Designing a minibinder for a Copia-like N-terminal domain

How does a small protein grip a surface that is partly oily and partly charged? The target is a retrotransposon Copia-like N-terminal domain-containing protein from Aegilops tauschii subsp. strangulata. Its largely helical site mixes valine, leucine and proline with arginine and glutamine, so a partner must cover nonpolar patches without stranding polar groups. All structures and binding outcomes here are computed, not measured.

Target sequence: MSSSGSSQIGLNHQVTEKLTRTNYVLWRVQITPQLRGAGVFGYADGSTPEPACSLPGKDKDGKDSTEPNPLHPIWVREDQQVLGYLLNNLSKEVLVQVTAITTTHALWTTLAAMFSSQSLN

Starting binder, 64 residues: SLTLEQFIQVLKNVMKQAREDAPGFFGGDQKAIEKYLQEVKADNEQGLAEPKQQLKEEEEAANQ

Co-folded model of the target and the binder:
């Protein structure tokens, strides 16, 4: 019995080659339509930012209080699904370089910084 | 490494897949579908610009 995790949110197509040092543009042109079509590209480009964990407010006495933000766990679930999709499309060599990254925007930005303006060295 | 022709074929396949996927993403919302396909086309055109520039530079060098 395989439990490959929760269903992906419309992210059904994989790249033809996993991301390596030499194929970033090819990888990106295949990934980006999937993110756009699933409505989740904002996690990658940062236009759907992480909402606050809690919301500020006042109690009946006018003192500061906080309440859980119900949008936060929804955001986290979607962000982690997109992150997992991107990680599944990286080569092992690239994956080991990004193991500490925990959000989609951070991963997307890091990959762009690593590869999209490659030097001659 | 990919030739320019192989890269262009990948972009054509990306566009074909996007057309096939769009009804599932947007249903019958033709404005949303058209916007999506234009965004994919623009992404493809941006991704193609660097390989085209490199090939043009190689052709100019070979002609000197």

The binder presents two helices to the site. Each variant is built on the working design, the best so far, and its substitutions carry forward only if it is favored over that design. Residues belong to the binder unless marked as the target's.

1. Q: What happens with L11->Q and F25->I in helix 1, plus G47->S in helix 2? A: The calculation strongly disfavors them, and finds no reliable bound arrangement. L11 originally rests on target V29, F25 covers target G37, and G47 grazes target V25 and V29. A polar amide may suit valine poorly, but the three effects cannot be separated.

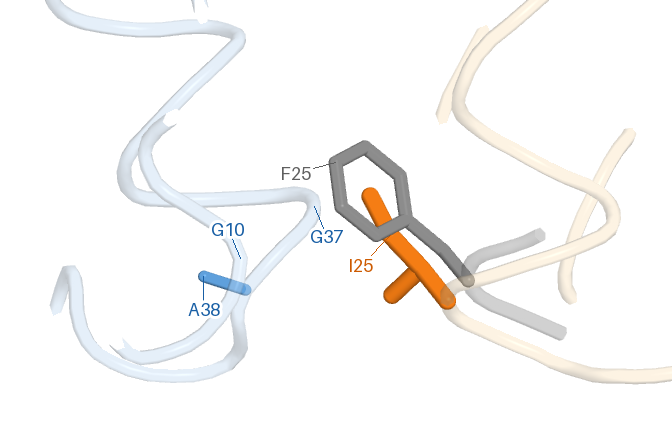
F25->I, overlaid on the earlier pose near target G10, G37 and A38, with the old side chain gray, the new one orange and target residues blue. Here and below, any dashes link polar atoms that lie close in one sampled model; the text follows the consensus of the predictions, so the two can differ.

2. Q: How does a variant with D21->N, V40->L and D43->E fare? A: It gives a large predicted loss, with no dependable pose. In the working design, D21 hydrogen-bonds to target H13 and Q34, V40 sits against target P33, and D43 forms a salt bridge with target R36. These substitutions look conservative, but removing a charge or lengthening a side chain could upset a close fit.

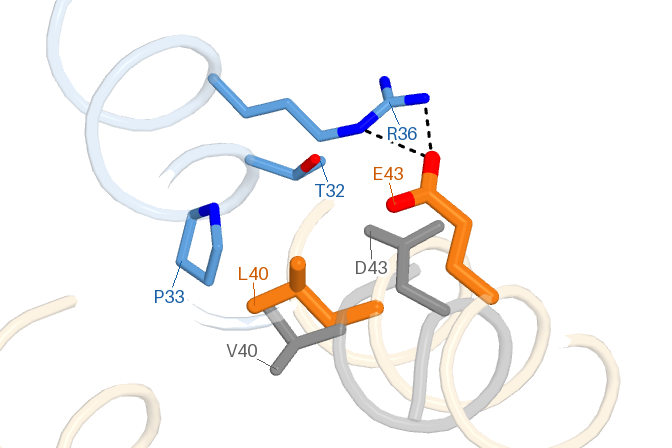
D43->E and V40->L beside target T32, P33 and R36.

3. Q: What about F25->W, with E39->D and V40->P in helix 2? A: The modelled interaction gets much weaker, and the binder's placement becomes uncertain. The original side chains meet target G37, R36 and P33, respectively. Aspartate keeps the charge that E39 offers the arginine. Proline, lacking a backbone NH, may distort helix 2, and tryptophan's bulk could also contribute.

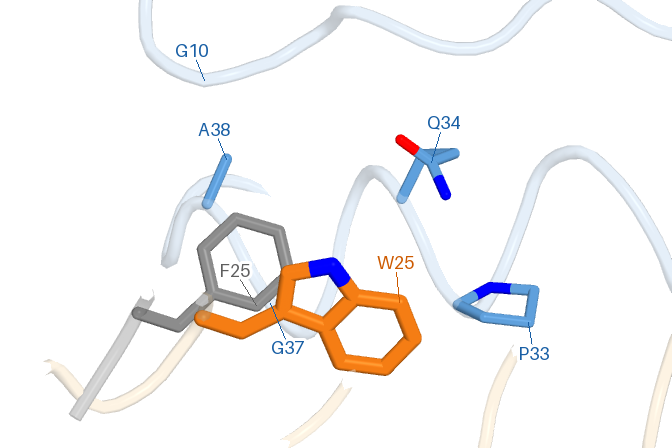
F25->W, overlaid on the earlier pose near target G10, Q34 and G37.

4. Q: Where do D21->Q, F25->M and V40->T lead? A: They are predicted to be strongly deleterious, leaving no trustworthy complex. The acid facing target H13 becomes neutral, the ring over target G37 becomes a flexible chain, and a hydroxyl replaces a methyl beside target P33. Any of these could loosen the fit.

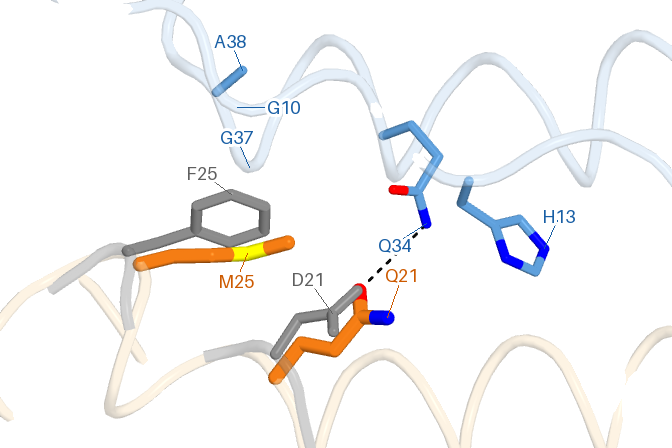
F25->M and D21->Q near target H13, Q34 and G37.

5. Q: What follows from F7->V, E39->K and N44->Q? A: The predicted loss is large, and no clear binding mode emerges. F7 normally spans target V25 and L26, which valine may be too short to do. Lysine puts a positive charge where E39 pairs with target R36, plausibly causing repulsion. N44 only brushes target V29 to begin with.

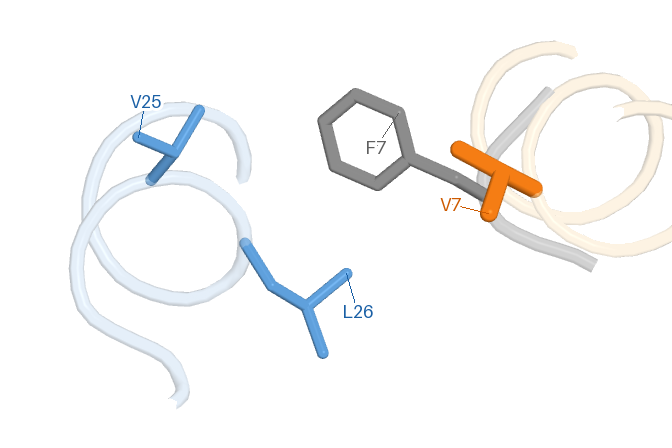
F7->V, overlaid on the earlier pose beside target V25 and L26.

6. Q: How are L2->T, in the opening loop, L11->E and D43->A received? A: They are heavily disfavored by the calculation, which cannot place the binder reliably. The leucines that cover target L26 and V29 turn polar or charged, and alanine cannot reproduce the D43 salt bridge to target R36. Both nonpolar and ionic contacts probably suffer.

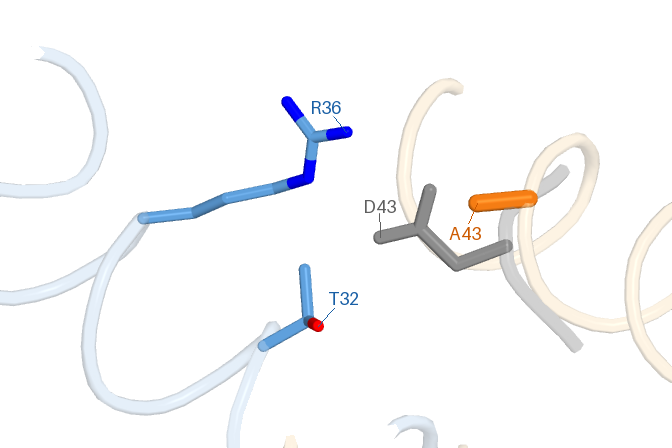
D43->A, overlaid on the earlier pose near target T32 and R36.

7. Q: What do F7->M, L11->Y and Q17->R, all in helix 1, do? A: Modelled binding weakens sharply, with no convincing pose. F7 and L11 ordinarily cover target V25, L26 and V29, while Q17 lies against target H13 and hydrogen-bonds to it. Methionine gives up a rigid ring, and tyrosine and arginine may need more room than these positions offer.

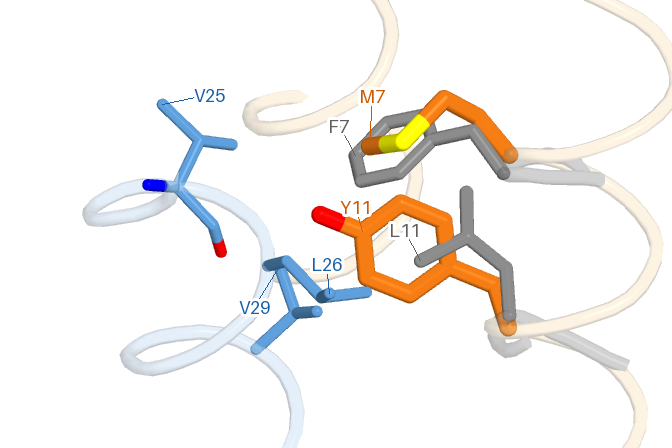
F7->M and L11->Y, overlaid on the earlier pose beside target V25, L26 and V29.

8. Q: How does the combination V10->I, F25->L and E39->Y turn out? A: It is predicted to be highly deleterious, and the docking is unresolved. Positions 10 and 25, which contact target L26 and G37, stay hydrophobic but change shape. Tyrosine removes the charge that E39 directs at target R36, a plausible though unisolated cause.

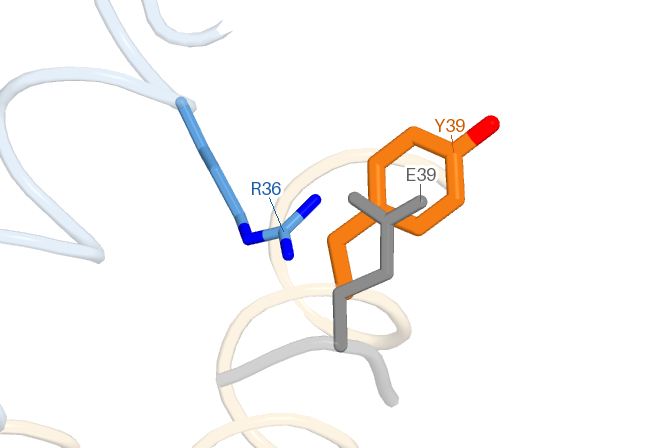
E39->Y beside target R36.

9. Q: What is the effect of D21->E, F26->Q and D43->N? A: A large loss is predicted, without a credible bound structure. Glutamate lengthens the side chain that hydrogen-bonds to target H13 and Q34, and asparagine cannot form a salt bridge with target R36. F26 makes only glancing contact with target G37, so any role it has may lie in supporting the binder's fold.

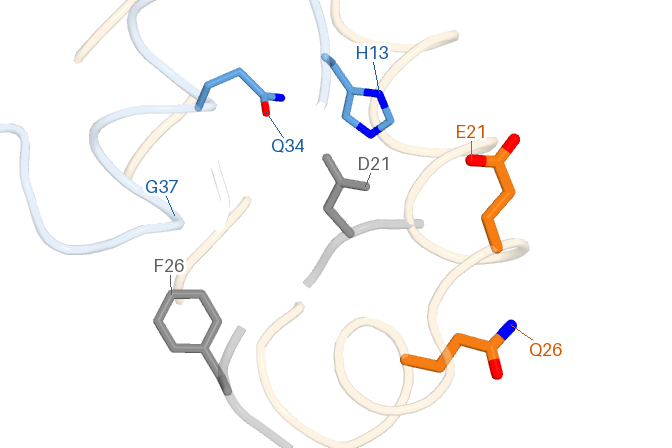
D21->E and F26->Q, overlaid on the earlier pose near target H13, Q34 and G37.

10. Q: What comes of F25->L, Y36->F and N63->E? A: The modelled interaction gets weaker. L25 still covers target G37, and F36 still lies against target R36 and G37. However, the hydrogen bond from Y36 to the target P33 backbone disappears, along with its packing on that proline. Q17 also loses its hydrogen bond to target H13. Position 63 has no lasting target contact either way. The tyrosine hydroxyl is a likely contributor, though it is not tested alone.

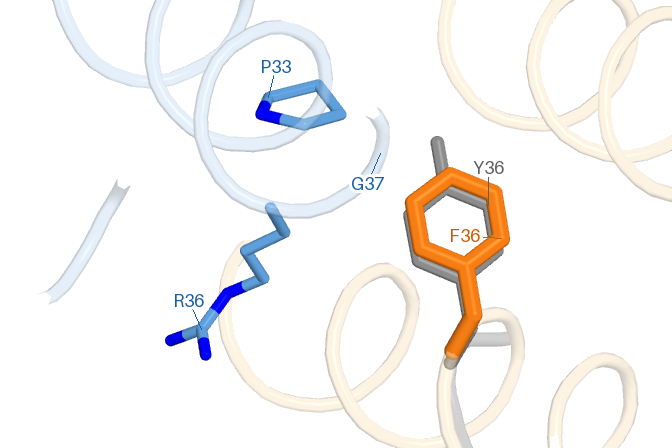
Y36->F beside target P33, R36 and G37.

11. Q: How do D21->L, F25->M and F26->Q perform at the end of helix 1? A: The calculation disfavors them by a wide margin and yields no reliable pose. Leucine's side chain cannot make the hydrogen bonds that D21 makes to target H13 and Q34. Both rings near target G37 also go, perhaps leaving this end of the helix poorly seated.

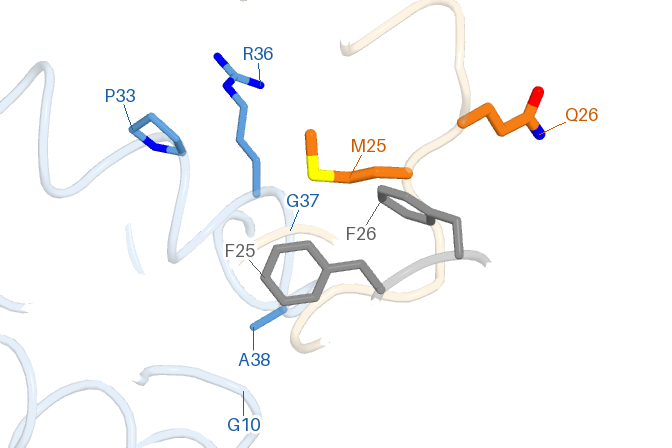
F25->M and F26->Q, overlaid on the earlier pose near target G10, R36 and G37.

12. Q: What happens with F25->Y, D29->N in the connecting loop, and E39->D? A: They bring a predicted gain, and all three enter the working design. Y25 keeps the ring on target G37, adds packing on target G10 and hydrogen-bonds to that residue's backbone. Glycine leaves its backbone exposed, which may suit a flat ring with a polar tip. D39 preserves the packing and salt bridge with target R36, so aspartate alone is unlikely to explain variant 3. Position 29 stays out of steady contact. Tyrosine offers the clearest explanation, though an inferred one.

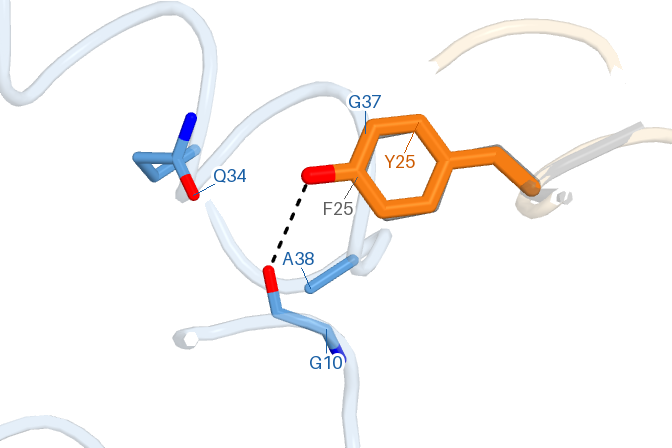
F25->Y near target G10, Q34, G37 and A38.

13. Q: What results from D21->N, A22->G and Y25->R? A: The predicted loss is severe, and the bound arrangement is uncertain. Arginine replaces the ring lying on target G10 and G37, while asparagine neutralizes the acid now hydrogen-bonded to target H13. A22 has no regular target contact, but glycine could make helix 1 less stable.

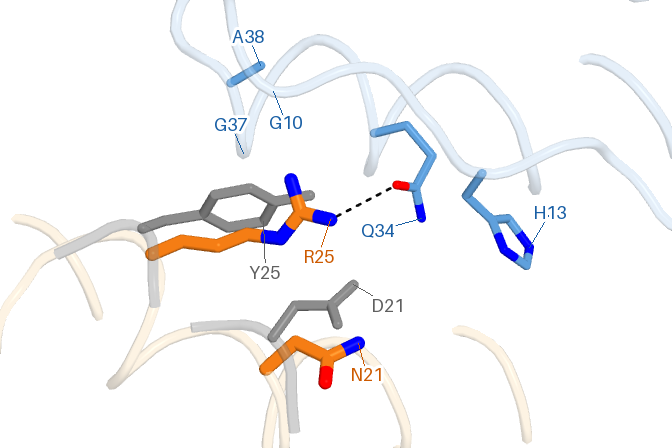
Y25->R and D21->N near target G10, H13 and G37.

14. Q: How does a variant with L11->V, N44->F and P51->F fare? A: It is strongly favored by the calculation, and all three substitutions carry forward. Where N44 only skims target V29, F44 packs against target V29 and P33. V11 retreats to a light touch on target V29, perhaps making room for the ring. F51 newly grazes target V25, and removing proline may steady helix 2. Better nonpolar coverage plausibly outweighs the loss of the Q17 hydrogen bond to target H13, though no substitution can be credited alone.

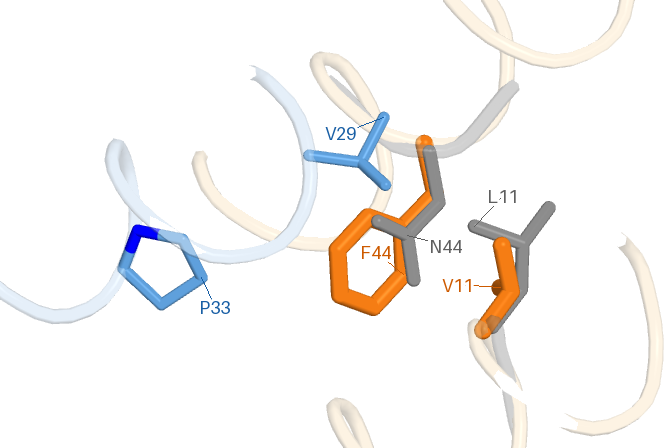
N44->F and L11->V beside target V29 and P33.

15. Q: What about Y36->V, V40->P and D43->S along helix 2? A: Modelled binding becomes far weaker, with no dependable placement. Valine lacks the reach and hydroxyl that Y36 uses at target P33, and serine lacks the charge that D43 offers target R36. Proline replaces another contact with target P33 and may bend the helix.

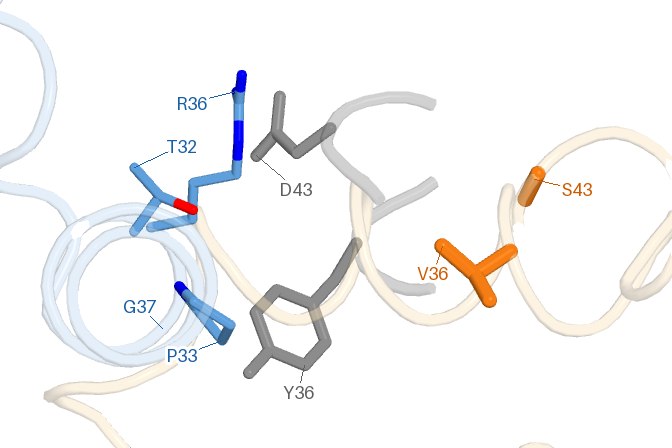
Y36->V and D43->S, overlaid on the earlier pose near target T32, P33 and R36.

16. Q: Where do F7->L, Y36->L and D43->E lead? A: They are predicted to be very deleterious, and no pose is convincing. Leucine may not replace the broad surfaces of F7, now on target V25, L26 and V29, or Y36, on target P33, R36 and G37. Glutamate keeps its charge but may fit less well than D43 beside target T32 and R36.

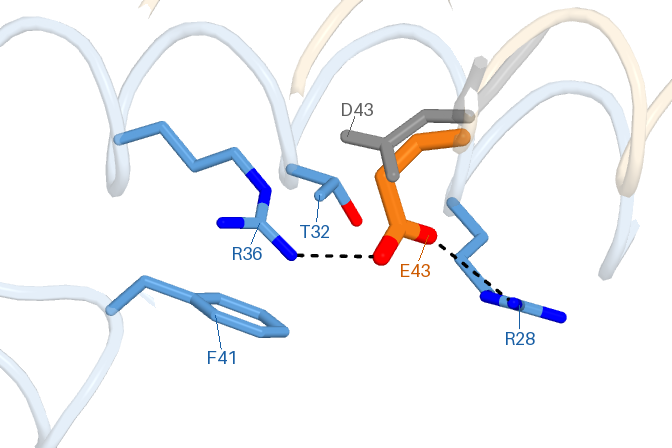
D43->E near target R28, T32 and R36.

17. Q: What do E50->F, Q54->H and E57->D, late in helix 2, do? A: They produce a large predicted loss. E50 packs against target V25 and forms a salt bridge with target R28, whereas F50 loses the bridge and only skims the valine. H54 gives up a faint contact with target V25, and position 57 has no steady contact before or after. The missing charge pair is the likeliest explanation.

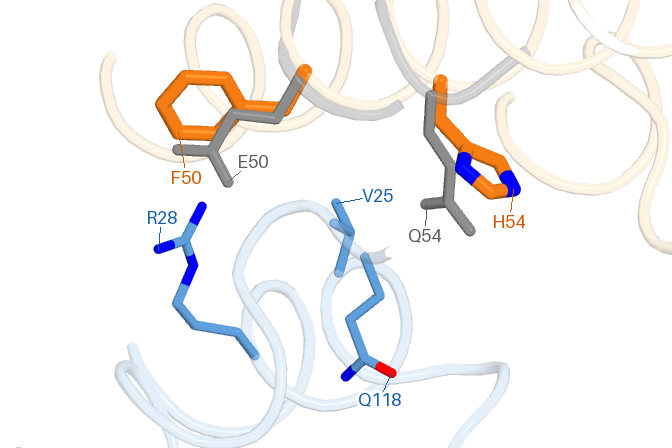
E50->F and Q54->H near target V25, R28 and Q118.

18. Q: How do Y36->M, G47->D and F51->D turn out? A: The calculation strongly disfavors them and cannot settle on a complex. Methionine cannot reproduce the Y36 hydrogen bond to the target P33 backbone. G47 and F51 both lightly touch target V25, so the aspartates may put charge against nonpolar surface, even with target R28 close to position 47.

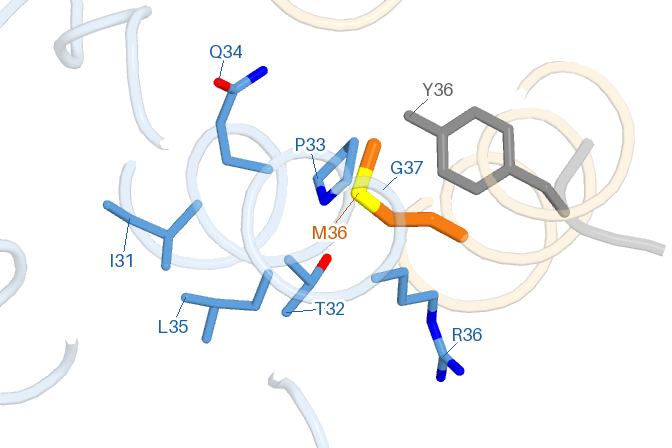
Y36->M, overlaid on the earlier pose near target P33, R36 and G37.

19. Q: What follows from F7->V, Q17->W and E50->Q? A: The modelled interaction gets much weaker. V7 keeps contact with target L26 but loses target V25 and V29. W17 packs on target H13, as Q17 does. Q50 trades the salt bridge to target R28 for hydrogen bonds to target R28 and S116, and packs on that serine instead of target V25. Elsewhere, L2 meets target N23 and F51 settles onto target V25. These additions apparently fail to compensate for the lost ring and charge.

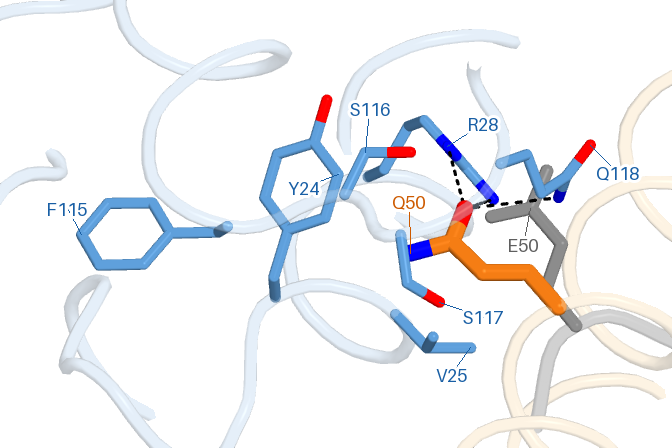
E50->Q near target V25, R28 and S116.

The best design overall is variant 14, which carries L11->V, F25->Y, D29->N, E39->D, N44->F and P51->F. It is strongly favored over the start, and its interface is predicted with confidence.

Final sequence: SLTLEQFIQVVKNVMKQAREDAPGYFGGNQKAIEKYLQDVKADFEQGLAEFKQQLKEEEEAANQ

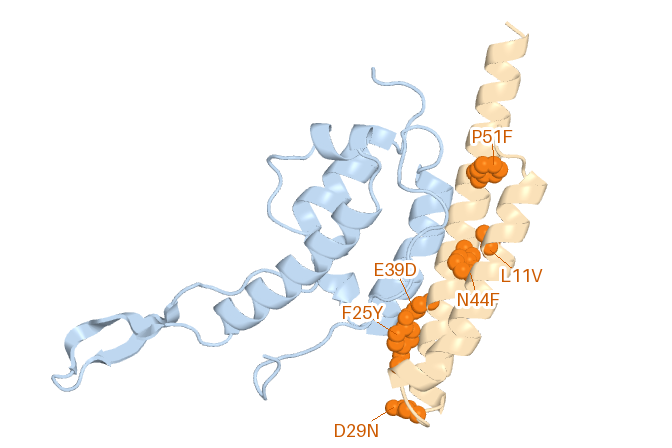
The final complex, with the target pale blue, the binder pale orange and side chains that differ from the start as orange spheres.

What does this target want? The predictions favor broad nonpolar coverage of target V25, L26, V29 and P33. F7 and F44 supply rings, supported by L2, V10 and V40, while V10 and V14 lie against target Q30. They also favor tyrosines at 25 and 36, over target G37. Y36 hydrogen-bonds to the target P33 backbone, whereas the Y25 bond to target G10 is absent from the final model and is therefore less certain.

Around this surface, the predictions favor acids: D39 and D43 for target R36, E50 for target R28, and D21 hydrogen-bonded to target H13, on which Q17 also packs.

Disfavored variants remove those acids, shrink F7, replace the rings at 25 or 36 with nonaromatic side chains, put polar groups at 11, or insert proline into helix 2. Because every variant changes three positions together, these are patterns across combinations, and no single substitution's effect is established.